# Antibody replacements against an Enterovirga lipocalin-like protein

The site on this lipocalin-like protein from Enterovirga mixes aromatic and aliphatic side chains on strands with loops rich in proline and acidic residues. An antibody Fv must cover the nonpolar patches while giving the neighboring charges acceptable partners. All structures and outcomes here are computed predictions, not measurements from an assay.

Target: MANHDLADHDLTGIWQGLYSYEGIGPHVGFTATLLETGGALYGMTHEREPWAGSSDLEASLSGLRSGQAVVFTKAYSVQDEAHPPIAYDGTVSADGTEIEGTWMLSTLHRETMSGRFLMSRPERRAVERERALAERR

Starting Fv: VH: EVQLVESGGGLVQPGGSLRLSCAASGFTLKSYVIHWVRQSPGKGLEWVARINARKDDTRYADSVKGRFTISADTSKNTAYLQMNSLRAEDTAIYYCSRHGHVGFGGLAYWGQGTLVTVSS VL: DIQMTQSPILLSASVGDRVTITCRASQDVDSYLAWYQQRTNGSPRLLIYSAAILSSGVPSRFSGSRSGTDFTLTISSLQPEDIADYYCQQYGHEPLTFGAGTKVEIK

Modelled complex:
């Protein structure tokens, strides 16, 4: 009947991410901190901007989760024409350790750019067991 | 419709000064990193400087540090290269350029260049 | 500073030939590598960015590839309009650095 305790792993936490153009190009690393509450998804990311003199680029995440489906918008803290918002559309793995899917944006020059992303984290049960052991020390 | 137009080049004696301008249109200059790249006969292309006007952050090639200053006037959508203590080896065509795609692009937009000749 | 070693300096080929230009970075630049074309009296034109991605409007006969710190620009079938100088450029580290260039001509 219902599989609530296995189907809807809480996404709150720190995630390591990669994105790239679909089928080509390098992977760009980022970190994300997510907060999931009541089907809403919030967070922030950090990544390196190659053309800004190795400066960090920060963004907020805002979106929704329905079952294993997630959709969210990445909005850079720099809100200008060079940093448009990016739409992410992904699927959470059965064990809750991966989110995989596509991203898309539209440029000022009317090009649509898109690609794939993967976000991952350690298994939640293993992290909780390690934390419990550390607390007994 | 993105355009970059350099101006201010000319003939100057060694030790002299010159200010180059890079007038931008079709985009907001403050939103992008603007580069100066020069080209001399036989040497090919050499990066000179860049400015991130959003962060007020500049960087220079070692060959021009202390002599050249990059700046921007965002109200005029224009970048500048102030060149002091000019030397013969600074003789080149000077281009301004802007990167393309966020996170991935090379220098996708270039002006037509302005010639600087440093000669006695 | 990262040196970009480009070869050959001069390349003579016939129309229809497959042409290969190579560029080696002295340090890892990931895939932050661009290729430019410059025709006589013209400004540089971006052909390839991120080592392998064609810039908008660039003919599909142009391609780029990466193997570690070695990068390759390939023209699958040389055309008369491809007579130009070609430059590689890394943008993974500051200062940005260019290869010395390759002159391509029709023999």

Binder residues carry H: or L: for the heavy or light chain, and target residues have no prefix. Numbering is sequential along each chain and follows no antibody scheme. Each round makes a replacement in the template, the best design so far.

## Round 1: L:Y32V

L:Y32, in CDR-L1, rests against target P50. For the L:Y32V variant, we'd expect binding on par with the template's, and the template stays.

The valine touches W51 instead, and L:Y91 gains a backbone hydrogen bond with A52, while H:H35 and H:L107 lose W51. These gains and losses plausibly cancel.

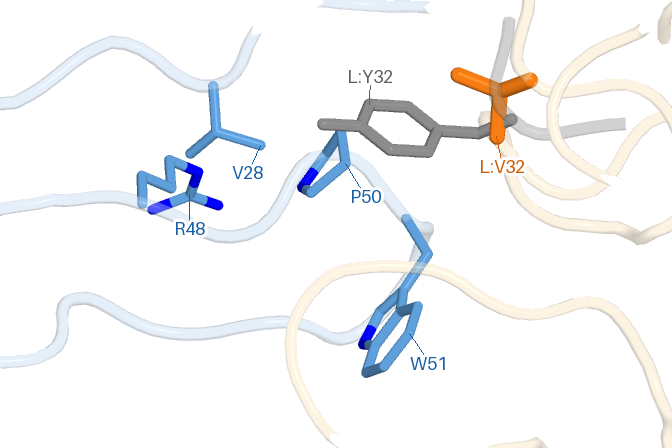
L:Y32V near target V28, R48, P50 and W51, with the old side chain gray, the new one orange and target residues blue. Only one of the repeated predictions is pictured each time, with dashes for its possible hydrogen bonds; a bond that most other predictions lack is treated as absent in the text.

## Round 2: H:G103K

H:G103, in CDR-H3, only grazes P50. With H:G103K, the binder is predicted to bind the target far more avidly. This variant becomes the template.

The pose shifts, and the lysine lies against Y19, I86, W103 and L105, hydrogen bonding to Y19 and, through its backbone, to Y21. H:H101 also gains A82 and L105. Lysine's long hydrocarbon stem and polar tip probably suit this nonpolar patch edged with polar groups, enough to outweigh the like charge of nearby K74.

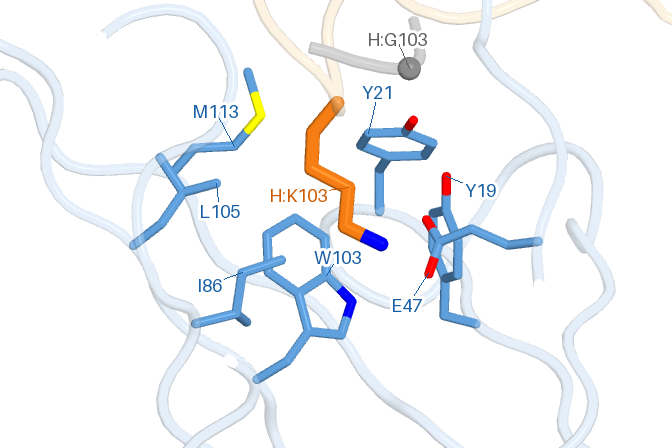
H:G103K with target Y19, Y21, E47, I86, W103, L105 and M113.

## Round 3: H:H99M

H:H99, at the start of CDR-H3, contacts W51. The predicted affinity of the H:H99M variant comes out behind the template's, so it is set aside.

Methionine still reaches W51, but the pose moves. H:H101 loses A82, and H:V102 loses Y76 and its backbone hydrogen bond with A82. A flat ring may meet the tryptophan and support the loop better than a flexible chain does.

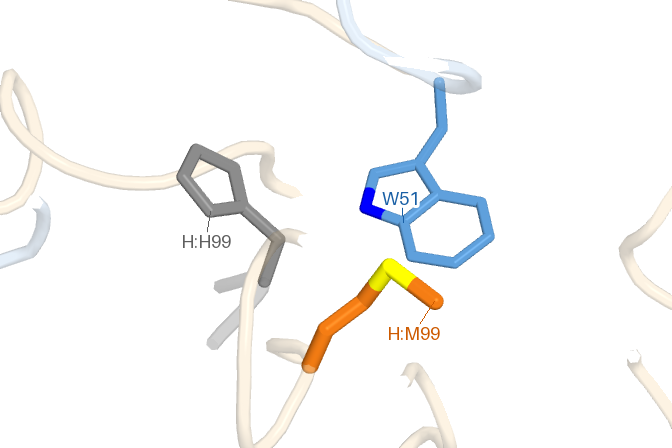
H:H99M beside target W51.

## Round 4: H:G100W

H:G100, also in CDR-H3, has only a marginal contact with W51. For H:G100W, the model expects binding to fall, and the glycine stays.

The tryptophan reaches E111 and M113, but in the shifted pose H:H101 leaves A82 and L105, and H:V102 leaves Y76. The added bulk seems to cost its neighbors more than it contributes.

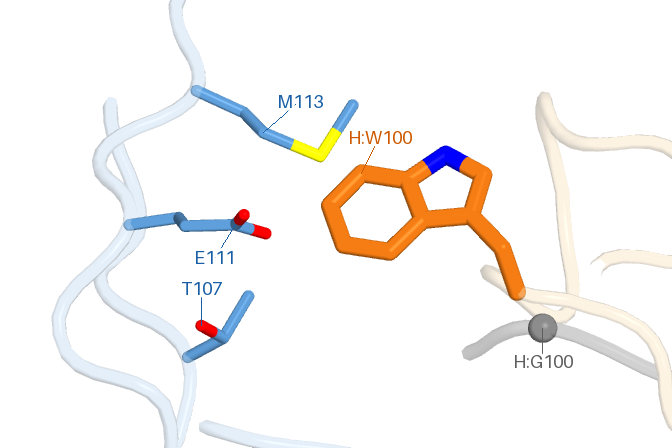
H:G100W with target T107, E111 and M113.

## Round 5: L:Y32E

In the present template, L:Y32 lies against both R48 and P50. For the L:Y32E variant, we'd expect much weaker binding than the template's. It is not kept.

Glutamate scarcely reaches P50 and forms no salt bridge with R48, while H:H101 and H:V102 lose their hold on A82. A broad ring likely covers the proline and the arginine in a way that a small charged group cannot.

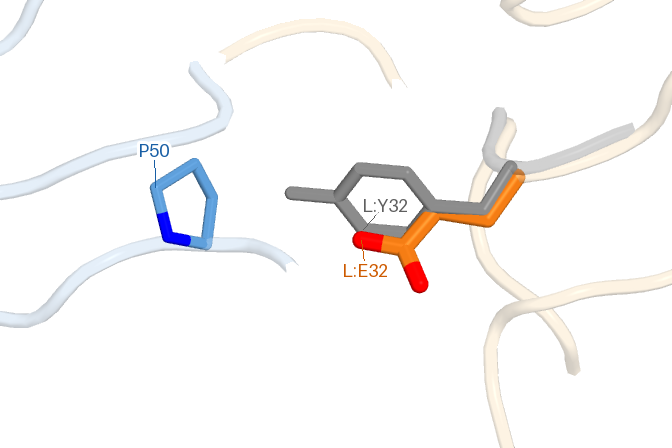
L:Y32E near target P50, with the old binder superposed on the new pose.

## Round 6: L:L96F

L:L96, in CDR-L3, now just brushes A52. With L:L96F, the binder is predicted to bind more avidly, and this becomes the template.

Phenylalanine meets W51, and L:Y91 gains contact with the same tryptophan, though it gives up its backbone hydrogen bond with A52. Fuller aromatic enclosure of W51 probably more than repays that loss.

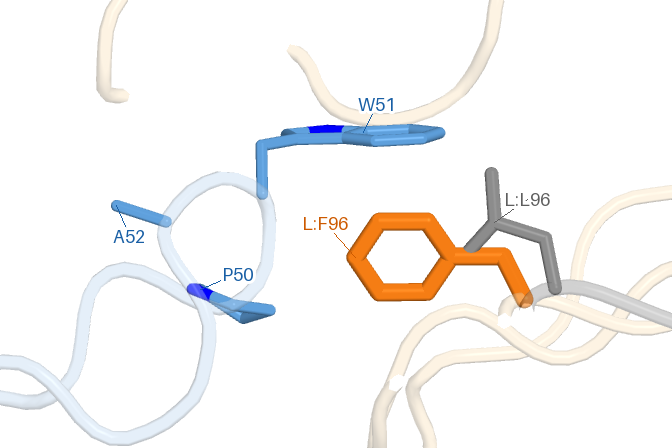
L:L96F with target P50, W51 and A52.

## Round 7: H:H99Q

H:H99 still sits against W51. Set against the template, the computed affinity of H:H99Q comes out behind, and histidine is retained.

Glutamine keeps the W51 contact, and no other change in contacts explains the result. Its amide can mimic some of histidine's hydrogen bonding, so the missing ring may be what matters.

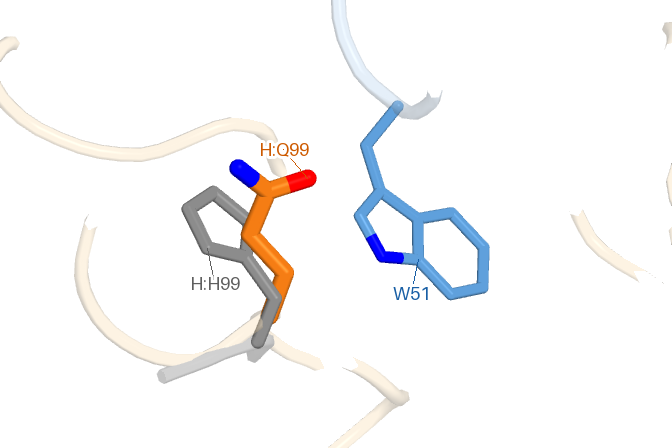
H:H99Q beside target W51.

## Round 8: L:Y32V

L:Y32 contacts R48 and P50 in a template that now carries H:G103K and L:L96F. For L:Y32V, the model expects binding to fall sharply. The tyrosine stays.

Valine touches P26 instead, and H:V102 loses Y76 and its backbone bond with A82. The same replacement is predicted to be neutral in round 1, which suggests that the newer pose depends more on the tyrosine. Tolerance in one background need not carry over to another.

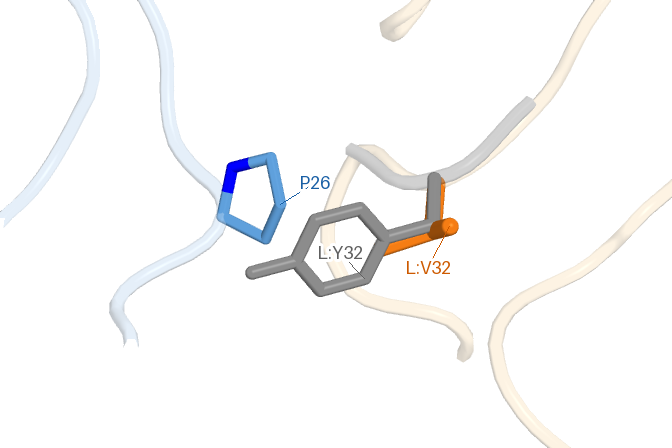
L:Y32V near target P26, with the old binder superposed on the new pose.

## Round 9: H:H99L

The H:H99 ring adjoins W51. For the H:H99L variant, we'd expect weaker binding than the template's, so the template is unchanged.

Leucine also touches W51, but the pose shifts and H:H101 loses A82, L105 and T107. Methionine, glutamine and leucine all keep the tryptophan contact yet are predicted to bind less well, pointing to histidine's particular shape rather than simple hydrophobicity or polarity.

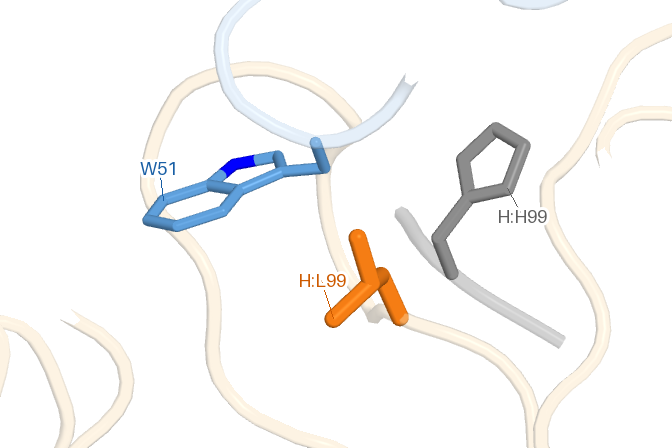
H:H99L beside target W51.

## Round 10: H:Y32K

H:Y32, in CDR-H1, hydrogen bonds to E81 and rests against E81 and A82. With H:Y32K, the binder is expected to bind far less avidly, and the variant is dropped.

The model cannot place this variant reliably, so its contacts cannot be read. Lysine could in principle pair with E81, but opposite charge apparently does not substitute for the tyrosine's ring and hydroxyl.

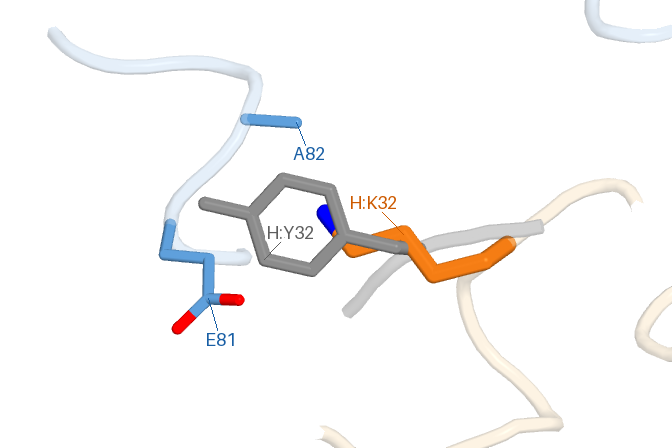
H:Y32K with target E81 and A82.

## Round 11: H:S31Y

H:S31, in CDR-H1, sits against the acidic pair D80 and E81. The predicted affinity of H:S31Y comes out far behind the template's. Serine stays.

Tyrosine touches the same residues, while H:H101 loses A82 and H:V102 loses Y76 and its backbone bond with A82. The larger side chain may disturb how this target loop sits against CDR-H3.

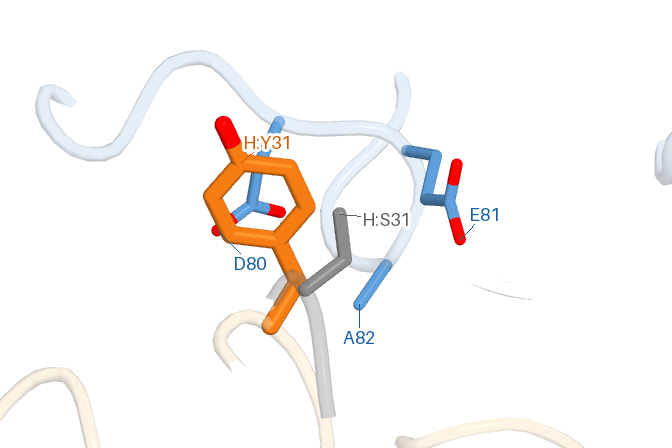
H:S31Y with target D80, E81 and A82.

## Round 12: H:F27L

H:F27, in CDR-H1, makes only glancing contact with E81. For H:F27L, the model expects binding to drop steeply, and the replacement is not carried forward.

Leucine is just as peripheral, so direct contacts do not explain the loss. Farther off, H:H101 loses A82 and T107, and H:V102 loses Y76. Phenylalanine here commonly supports the fold of CDR-H1, so the effect may be indirect.

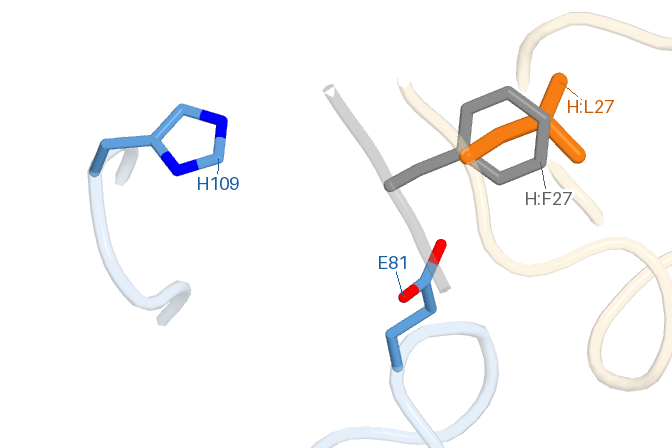
H:F27L with target E81 and H109.

## Round 13: L:Y91T

L:Y91, in CDR-L3, spans P50 and W51. For the L:Y91T variant, we'd expect weaker binding than the template's, and the tyrosine is kept.

Threonine retains W51 but loses P50. It is probably too short to cover both rings.

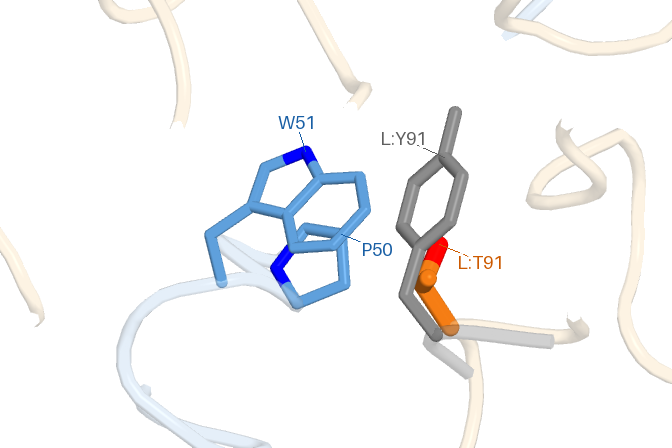
L:Y91T with target P50 and W51.

## Round 14: L:I53T

L:I53, in CDR-L2, nestles against Y21, I24 and P26. With L:I53T, the binder is predicted to bind less avidly, so isoleucine stays.

Threonine keeps only Y21, and H:H101 loses A82, L105 and T107. Although similarly branched, threonine is smaller and more polar, which likely suits this hydrophobic loop less well.

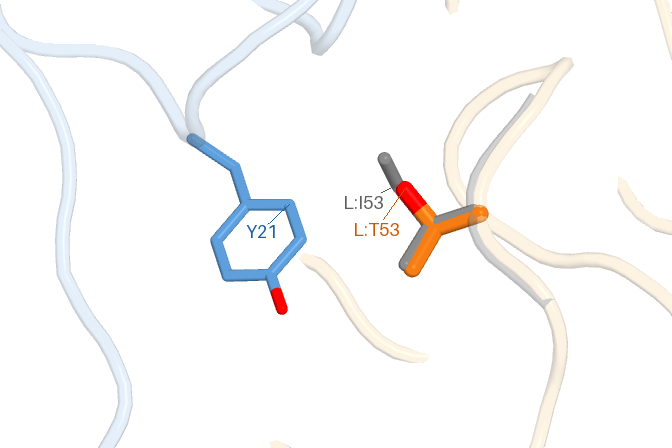
L:I53T near target Y21, with the old binder superposed on the new pose.

## The resulting design

The best design is H:G103K+L:L96F. It is predicted to bind far more strongly than the starting Fv, with moderate confidence in the modelled interface. In this model, H:K103 also forms a salt bridge with E47.

Final Fv: VH: EVQLVESGGGLVQPGGSLRLSCAASGFTLKSYVIHWVRQSPGKGLEWVARINARKDDTRYADSVKGRFTISADTSKNTAYLQMNSLRAEDTAIYYCSRHGHVKFGGLAYWGQGTLVTVSS VL: DIQMTQSPILLSASVGDRVTITCRASQDVDSYLAWYQQRTNGSPRLLIYSAAILSSGVPSRFSGSRSGTDFTLTISSLQPEDIADYYCQQYGHEPFTFGAGTKVEIK

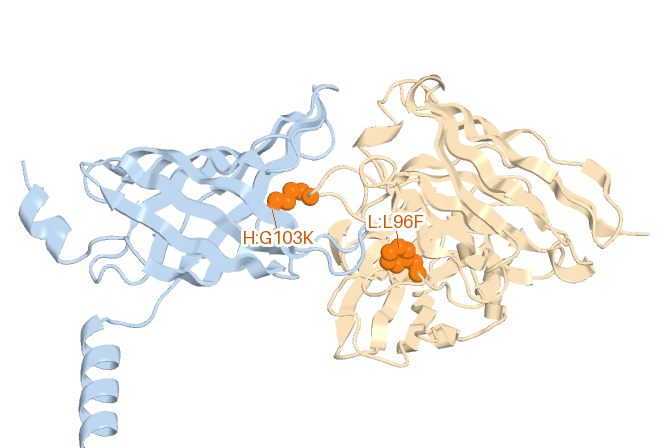
The final complex, with the target pale blue, the binder pale orange and side chains that differ from the start as orange spheres.

## What this target wants

The predictions favor a long side chain with a polar tip, here H:K103, reaching Y19, I86, W103 and L105 and pairing with E47. They also favor rings around the loop bearing P50 and W51: H:H99 and L:F96 against W51, L:Y91 across both residues, and L:Y32 over R48 and P50. The patch of Y21, I24 and P26 prefers the hydrophobic L:I53.

At the acidic loop, the modelled interface uses a salt bridge from H:R54 to D80 and hydrogen bonds from H:T28 and H:Y32 to E81, with a small H:S31 alongside and H:F27 behind. H:H101 and H:V102 hold A82 and nearby strand residues, contacts that many of the lower-ranked variants lose.

The predictions argue against adding bulk at H:G100 or H:S31, exchanging the tested rings for non-aromatic side chains, and giving up a well-seated tyrosine for a charge that merely looks complementary.